# Reading a minibinder's interface with an archaeal YbjN protein

The starting design is a 65-residue minibinder, modelled with a sheet and a short helix lying against a YbjN domain-containing protein from Archaea. Every structure here is predicted, and each effect rests on a computed rating of the interface, not on measurement.

Target sequence: MSEKSGCMVKERIAFYLKLMNLNFEWSDEHNAFLVPYEISGHRHIVIISWSDTWIVIRTGILMKDEIPQGYREELYKKLLQANHDYYEFAYDMDAEGNIGFSEDIFVPALTFDVFWEEFNVIPIAVKYFWERIIPSLGEAKAPTKTDWIYI

Starting binder: DIEVYEYYDEETGRLYIYVRFDDDDDDDDVFYSLVIDDDDDDKYVYLEDDDGEIIEKIPYSELIN

The two are predicted to dock like this:
């Protein structure tokens, strides 16, 4: 078995999620685990997928269409500053301008402790987004579409 | 706190995962071992006592959705 370090990733992640007492489901469509959660009154979905080399843990935060036009540039600067100011923060943006957050795990380095640490950055960063970044934009309203799949 | 130790046995192709739940009482640690076999479609998590005796067997399929 030359693939022992990348073997059983699905079974290991499912076990880790159970140990963390998280509700989850497997999506055949996305070939990924989906973990719904609520932060600061907003429903989100964490998606967990992997290649032979990288496990990727992602969540969508804010769709482009729900950013007030006058606040886009200020928001982007604050996200970049947050990535600089806080170790392990990694806000990002997809090709359509939707804002999310991503963490990566090198597959051969997967352990429960590493998974636990990387996963738990997500609720911290999403909370910071809603409770610190968005209010700092002045008139921004909470969006109503937050539980979408961020690829 | 949860402590997890993982060991891959190359001879059998099995992954062993040992889990220790740190109980506030300190004398009532609970251990689990997970045995995952590449060739076995039926996988189980085993609860073990301090002597390594299996006291419960839980189908792994119950952990996935």
């Amino acid at each position: 078995m030359s693939e022992k370090s990348g073997c059983m990733v699905k079974e290991r992640i499912a076990f880790y999620l159970k140990l963390m007492n998280l509700n989850f489901e497997w999506s055949d469509e996305h070939n990924a685990f989906l973990v719904p959660y609520e932060i600061s009154g907003h429903r989100h979905i964490v998606i967990i997928s992997w290649s032979d080399t990288w496990i990727v843990i992602r969540t969508g935060i804010l769709m482009k269409d729900e950013i007030p036009q006058g606040y886009r540039e200020e928001l982007y600067k604050k996200l970049l500053q947050a990535n600089h100011d806080y170790y392990e923060f990694a806000y990002d943006m997809d090709a359509e301008g939707n804002i999310g957050f991503s963490e990566d795990i090198f597959v051969p380095a997967l352990t429960f402790d590493v998974f636990w640490e990387e996963f738990n950055v997500i609720p911290i960063a999403v909370k910071y987004f809603w409770e610190r970044i968005i209010p700092s934009l002045g008139e921004a309203k909470a969006p109503t579409k937050t539980d979408w799949i961020y690829i | 706190d949860i402590e997890v130790y993982e060991y891959y046995d190359e001879e059998t192709g099995r992954l062993y995962i040992y889990v220790r739940f740190d109980d506030d009482d300190d004398d009532d640690d609970v251990f689990y071992s997970l045995v995952i076999d590449d060739d076995d479609d039926d996988k189980y998590v085993y609860l073990e006592d301090d002597d390594g005796e299996i006291i419960e067997k839980i189908p792994y399929s119950e952990l996935i959705n």

The site is mostly helical. Binder residues I17, V19, L34 and V45 on the strands, with Y60 and L63 on the helix, gather around target F15. On one side, binder I2 and V4 meet target F112, while binder E6 reaches target R12 and Y16. On the other, binder L15, I36 and D38 lie against target M8.

Each mutant is made from, and compared with, the best design so far, called the incumbent. Mutations always refer to the binder.

## The loops and the C-terminus

K43Q replaces a loop lysine that rests against target E11 and forms a salt bridge with it. The mutant ranks level with the incumbent and is not kept. The glutamine only grazes E11, so the lost salt bridge appears dispensable, as ion pairs exposed to water often are.

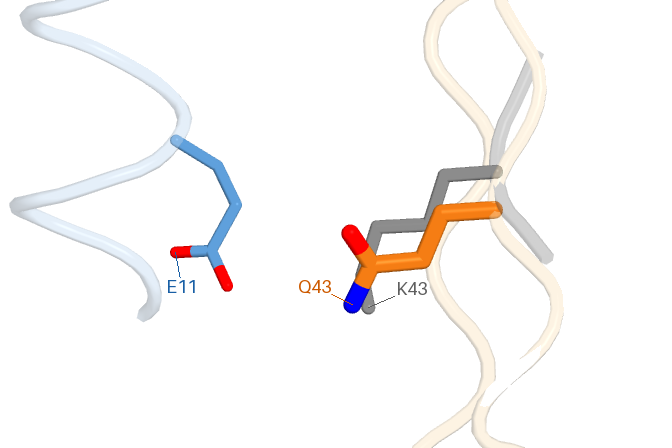
K43Q beside target E11, with the old side chain gray, the new one orange and target residues blue. Only one of the repeated predictions is pictured each time, with dashes for its possible hydrogen bonds; only those that persist from model to model count as bonds in the text.

N65Y changes the last residue, which brushes target F24, E25 and W26. The ranking holds steady, and N65 stays. The tyrosine makes a backbone hydrogen bond to target K18, but a bond at a potentially mobile chain end may count for little.

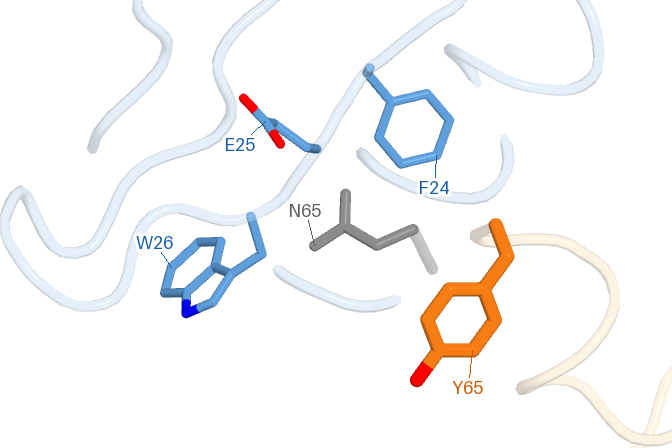
N65Y with target F24, E25 and W26.

D37V removes a loop charge that lies just within reach of target M8. In silico, the mutant ties with the incumbent and is set aside. The valine finds no lasting target contact, so its hydrophobic surface presumably goes unused.

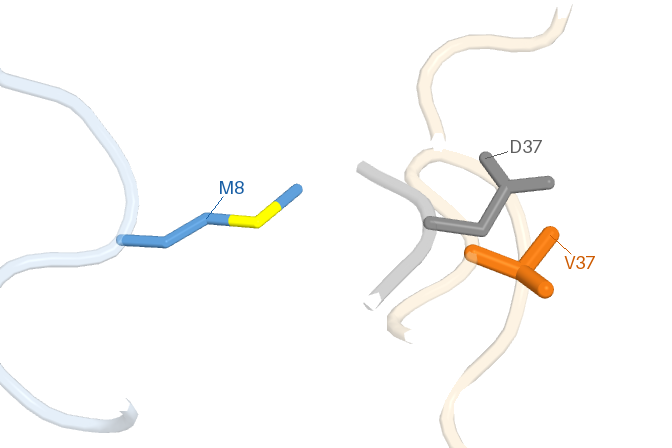
D37V near target M8.

N65Q lengthens the terminal amide that skims target F24, E25 and W26. The rank is essentially unchanged, leaving the starting design in place. The glutamine makes only glancing contact with target K18, again suggesting a peripheral position.

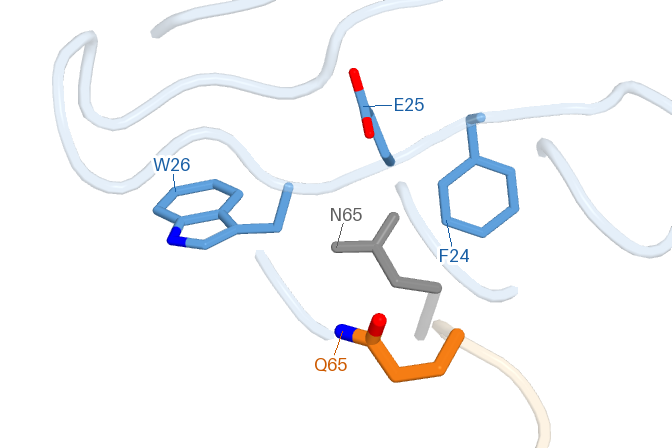
N65Q with target F24, E25 and W26.

## Around the target's main helix

L63F puts an aromatic ring in place of a helix leucine that touches target F15 and K18. It outperforms the starting design in silico and becomes the incumbent. The phenylalanine keeps both partners, and binder E6 gains a hydrogen bond to the backbone of target F112. A broad, rigid ring may cover F15 and the aliphatic stem of K18 more fully.

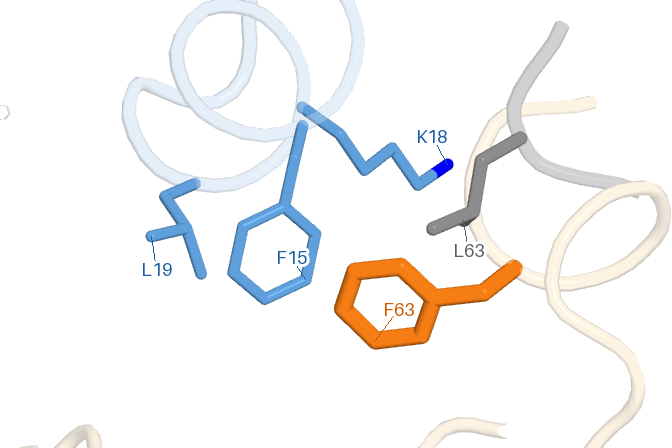
L63F with target F15, K18 and L19, the old binder laid onto the new pose.

E6R reverses the charge of a glutamate that forms a salt bridge with target R12 and hydrogen bonds with target Y16 and the F112 backbone. This mutant ranks far worse and is discarded. The model cannot place the binder reliably, so its new contacts are unknown. Arginine would probably repel R12, and it cannot accept hydrogen bonds as a carboxylate does.

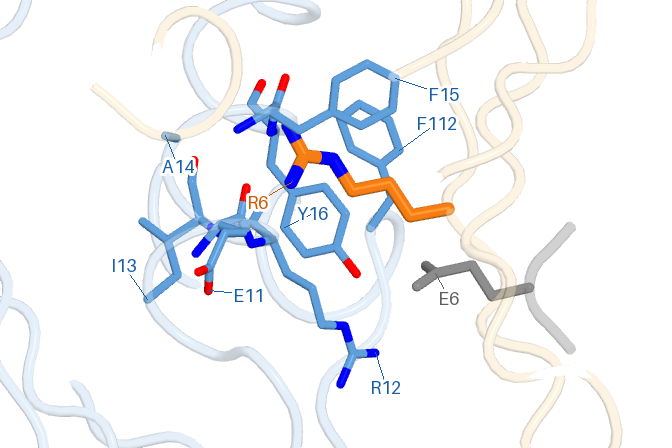
E6R laid onto the earlier design's pose, with target residues including R12, Y16 and F112.

D38Y enlarges a loop residue that leans on target M8. It underperforms in silico, so D38 remains. The tyrosine still touches M8, and the contacts do not explain the decline; a large ring may simply suit this loop poorly.

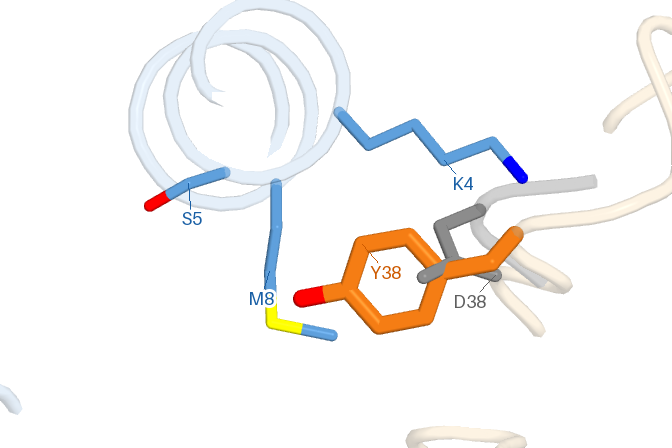
D38Y with target K4, S5 and M8.

Y60L replaces a helix tyrosine that contacts target E11 and F15 and hydrogen bonds to the E11 backbone. The two designs rank alike, and the tyrosine is retained. Leucine keeps both nonpolar contacts without the hydrogen bond, while binder V45 meets F15 and binder K43 slips off E11. Covering the surface seems to matter more here than the hydroxyl does.

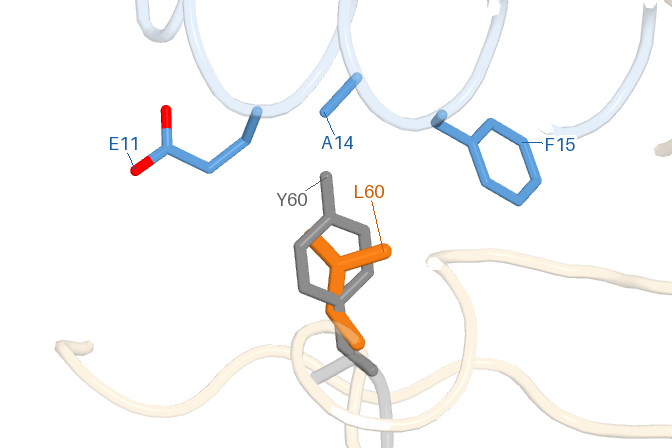
Y60L with target E11, A14 and F15.

I17K introduces a charge where a strand isoleucine lies against target F15. The mutant underperforms by a wide margin in silico and is dropped. No dependable binding arrangement emerges. The likely problem is the cost of burying a charge in a hydrophobic cluster, close to the positive target R12.

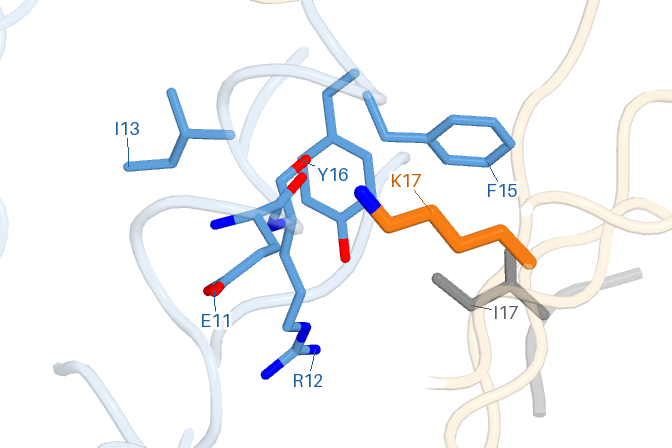
I17K laid onto the earlier design's pose, with target residues including R12, F15 and Y16.

V19N makes a polar residue of the valine touching target F15 and L19. It ranks worse, and the valine stays. Asparagine retains only L19. Binder I17 gains target R12 and binder V45 gains F15, but binder Y60 leaves F15, and binder E6 loses its packing with target Y16 and its bond to target F112. An amide probably fits this oily patch poorly and unsettles its neighbours.

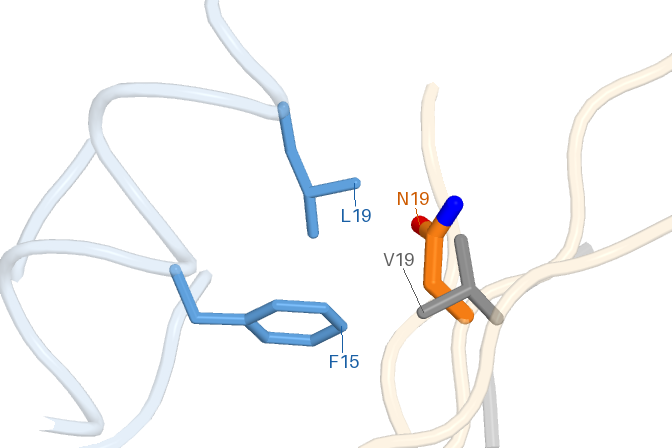
V19N with target F15 and L19.

F63M exchanges the ring lying over target F15 and K18 for a flexible chain. The result ranks worse than the incumbent, which keeps F63. Methionine still touches F15 but engages K18 through a backbone hydrogen bond instead of packing. Binder I36 gains target E11 and binder Y60 bonds to the F15 backbone, evidently without compensating. With both leucine and methionine behind phenylalanine, the ring itself appears useful.

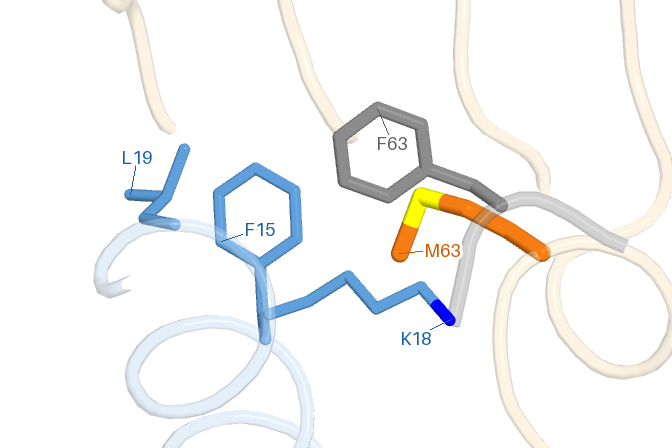
F63M with target F15, K18 and L19.

## The flanks, at target F112 and M8

V4L extends a strand valine that sits against target F112. The mutant underperforms in silico and is not carried forward. Leucine reaches target Y16 as well as F112, and binder I36 gains target E11. However, binder E6 loses its bond to the F112 backbone and binder Y60 loses contact with target F15. The extra bulk may nudge the sheet out of position.

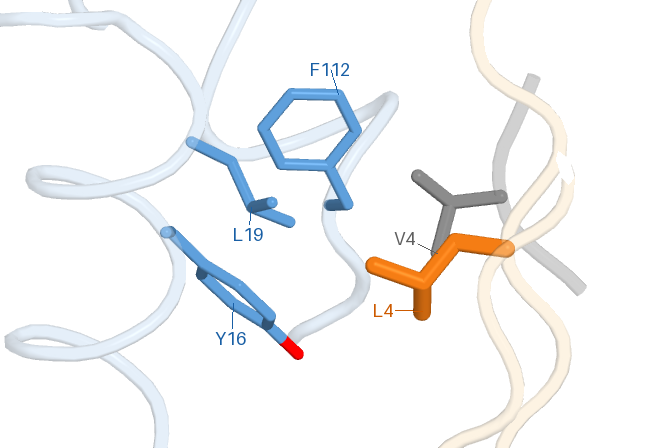
V4L with target Y16, L19 and F112.

I36L moves the branch point of a strand side chain that, in the incumbent, touches target M8. It ranks far better, and the new incumbent carries L63F/I36L. Leucine contacts both M8 and target E11, while binder D38 eases away from M8. The two isomers are similar in size, so shape is the likely cause: branching farther from the backbone may fit the space between M8 and the stem of E11.

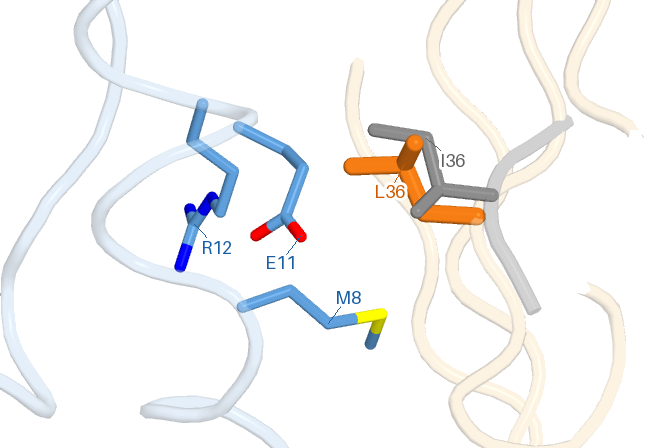
I36L with target M8, E11 and R12.

D38P replaces the loop aspartate, which now only brushes target C7 and M8. This mutant outperforms the incumbent in silico and succeeds it. Proline settles against M8, and binder E6 adds a contact with target T111. Tyrosine also touched M8, in an earlier background, so contact alone is an unlikely explanation. Proline's compact ring and restricted backbone may hold the loop in a suitable shape.

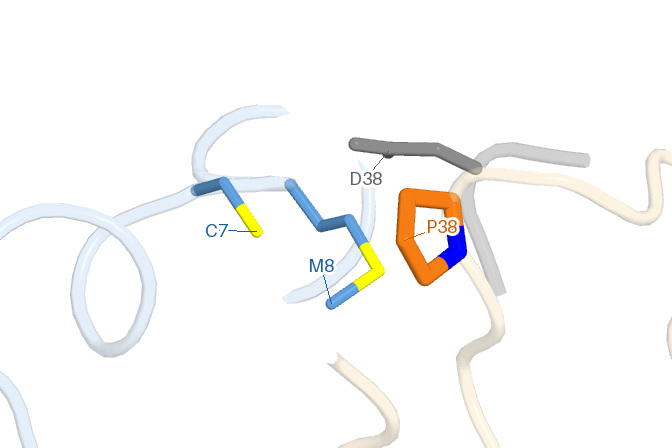
D38P with target C7 and M8.

## Across the sheet and out to the chain end

L34Y places a larger, hydroxyl-bearing side chain where a strand leucine meets target F15. It ranks far worse and is rejected. Tyrosine still touches F15; binder F63 gains target L19 and a backbone hydrogen bond to target K18, and binder I64 also reaches K18. These additions do not explain the fall, though crowding or a buried hydroxyl could.

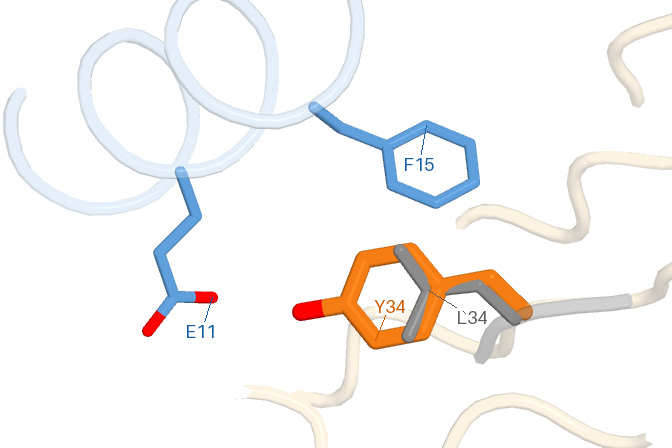
L34Y with target E11 and F15.

E6D shortens the glutamate that engages target R12, Y16, T111 and the F112 backbone. In silico it underperforms severely, so E6 stays. Aspartate preserves the R12 salt bridge and the Y16 hydrogen bond, but loses the packing against Y16 and T111 and the bond to F112. Together with E6R, this suggests that the position needs both negative charge and reach.

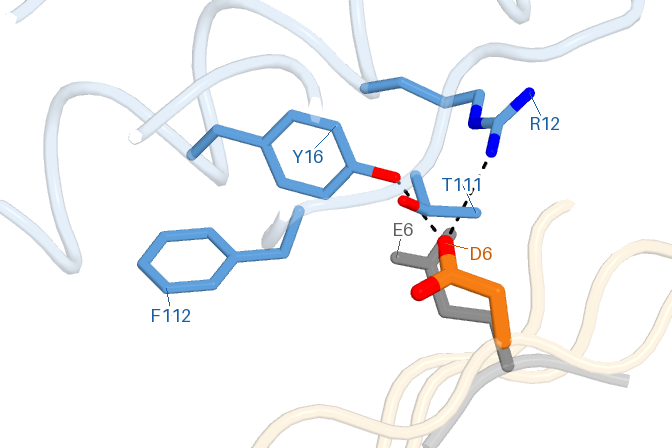
E6D with target R12, Y16, T111 and F112.

N65Q is now made in the L63F/I36L/D38P background, where the terminal asparagine grazes target K18. It ranks no differently and is not adopted. The glutamine forms a backbone hydrogen bond to K18, which, as with tyrosine, seems to add little.

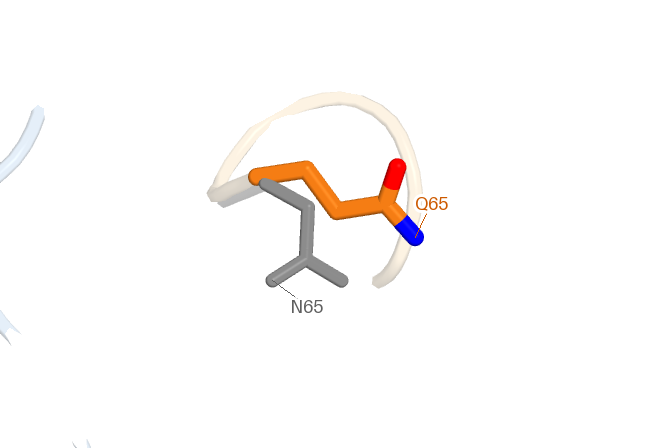
N65Q, with no target residue close enough to be drawn.

L15F enlarges a binder leucine that rests against target R12. The mutant ranks on a par with the incumbent, and the leucine is kept. The ring touches target M8 as well as R12, so there appears to be room here but little reward for filling it.

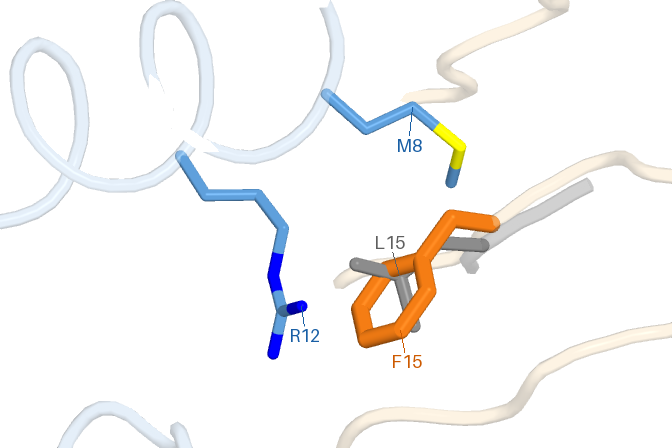
L15F with target M8 and R12.

L36Y replaces the leucine now nestled among target M8, E11 and R12. The mutant ranks far worse and is discarded. Tyrosine keeps M8 and E11 but loses R12. Since isoleucine also trails leucine, this spot probably demands a particular shape, which a long, flat ring cannot supply.

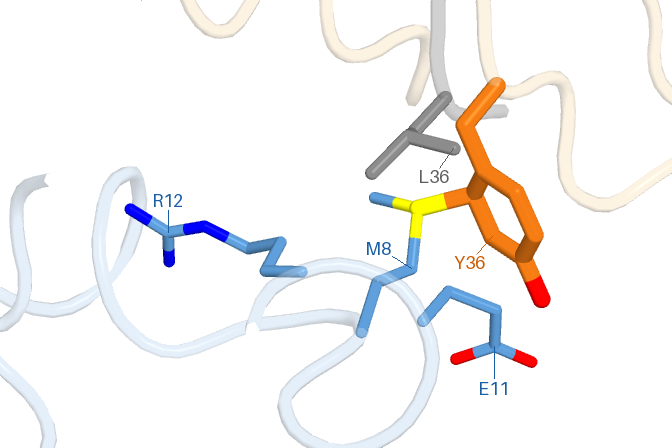
L36Y with target M8, E11 and R12.

## The whole interface

The best design overall carries L63F/I36L/D38P. It ranks far better than the starting design, and its interface is predicted with confidence.

Final binder: DIEVYEYYDEETGRLYIYVRFDDDDDDDDVFYSLVLDPDDDDKYVYLEDDDGEIIEKIPYSEFIN

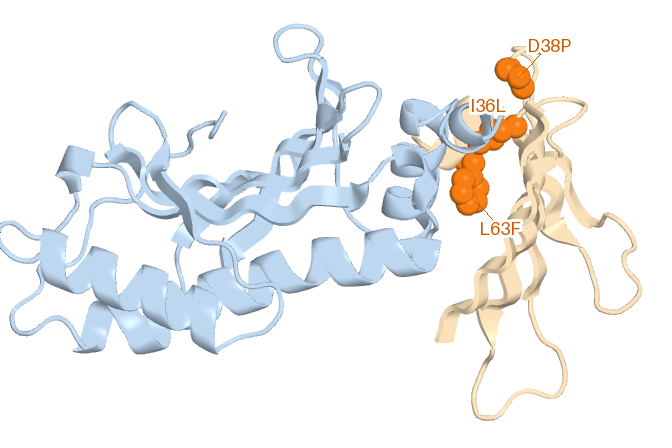
The final complex, with the target pale blue, the binder pale orange and the side chains that differ from the start as orange spheres.

The predictions favor a close-fitting hydrophobic surround for target F15: aliphatic residues at binder positions 17, 19 and 34, and phenylalanine at 63, where it also covers target K18. Position 60 accepts either tyrosine or leucine. Near target M8, they favor leucine at binder position 36 and proline at 38. On the opposite flank, they favor a compact valine at binder position 4 and glutamate at 6, long enough to link target R12 and Y16 with the F112 backbone.

The changes to avoid, by the same predictions, are lysine at binder position 17, asparagine at 19, a shortened or reversed charge at 6, leucine at 4, methionine at 63, and tyrosine at 34, 36 or 38. The substitutions tried at binder positions 15, 37, 43 and 65 make little difference. For this target, predicted binding depends more on side chains that fit their sites than on added contacts.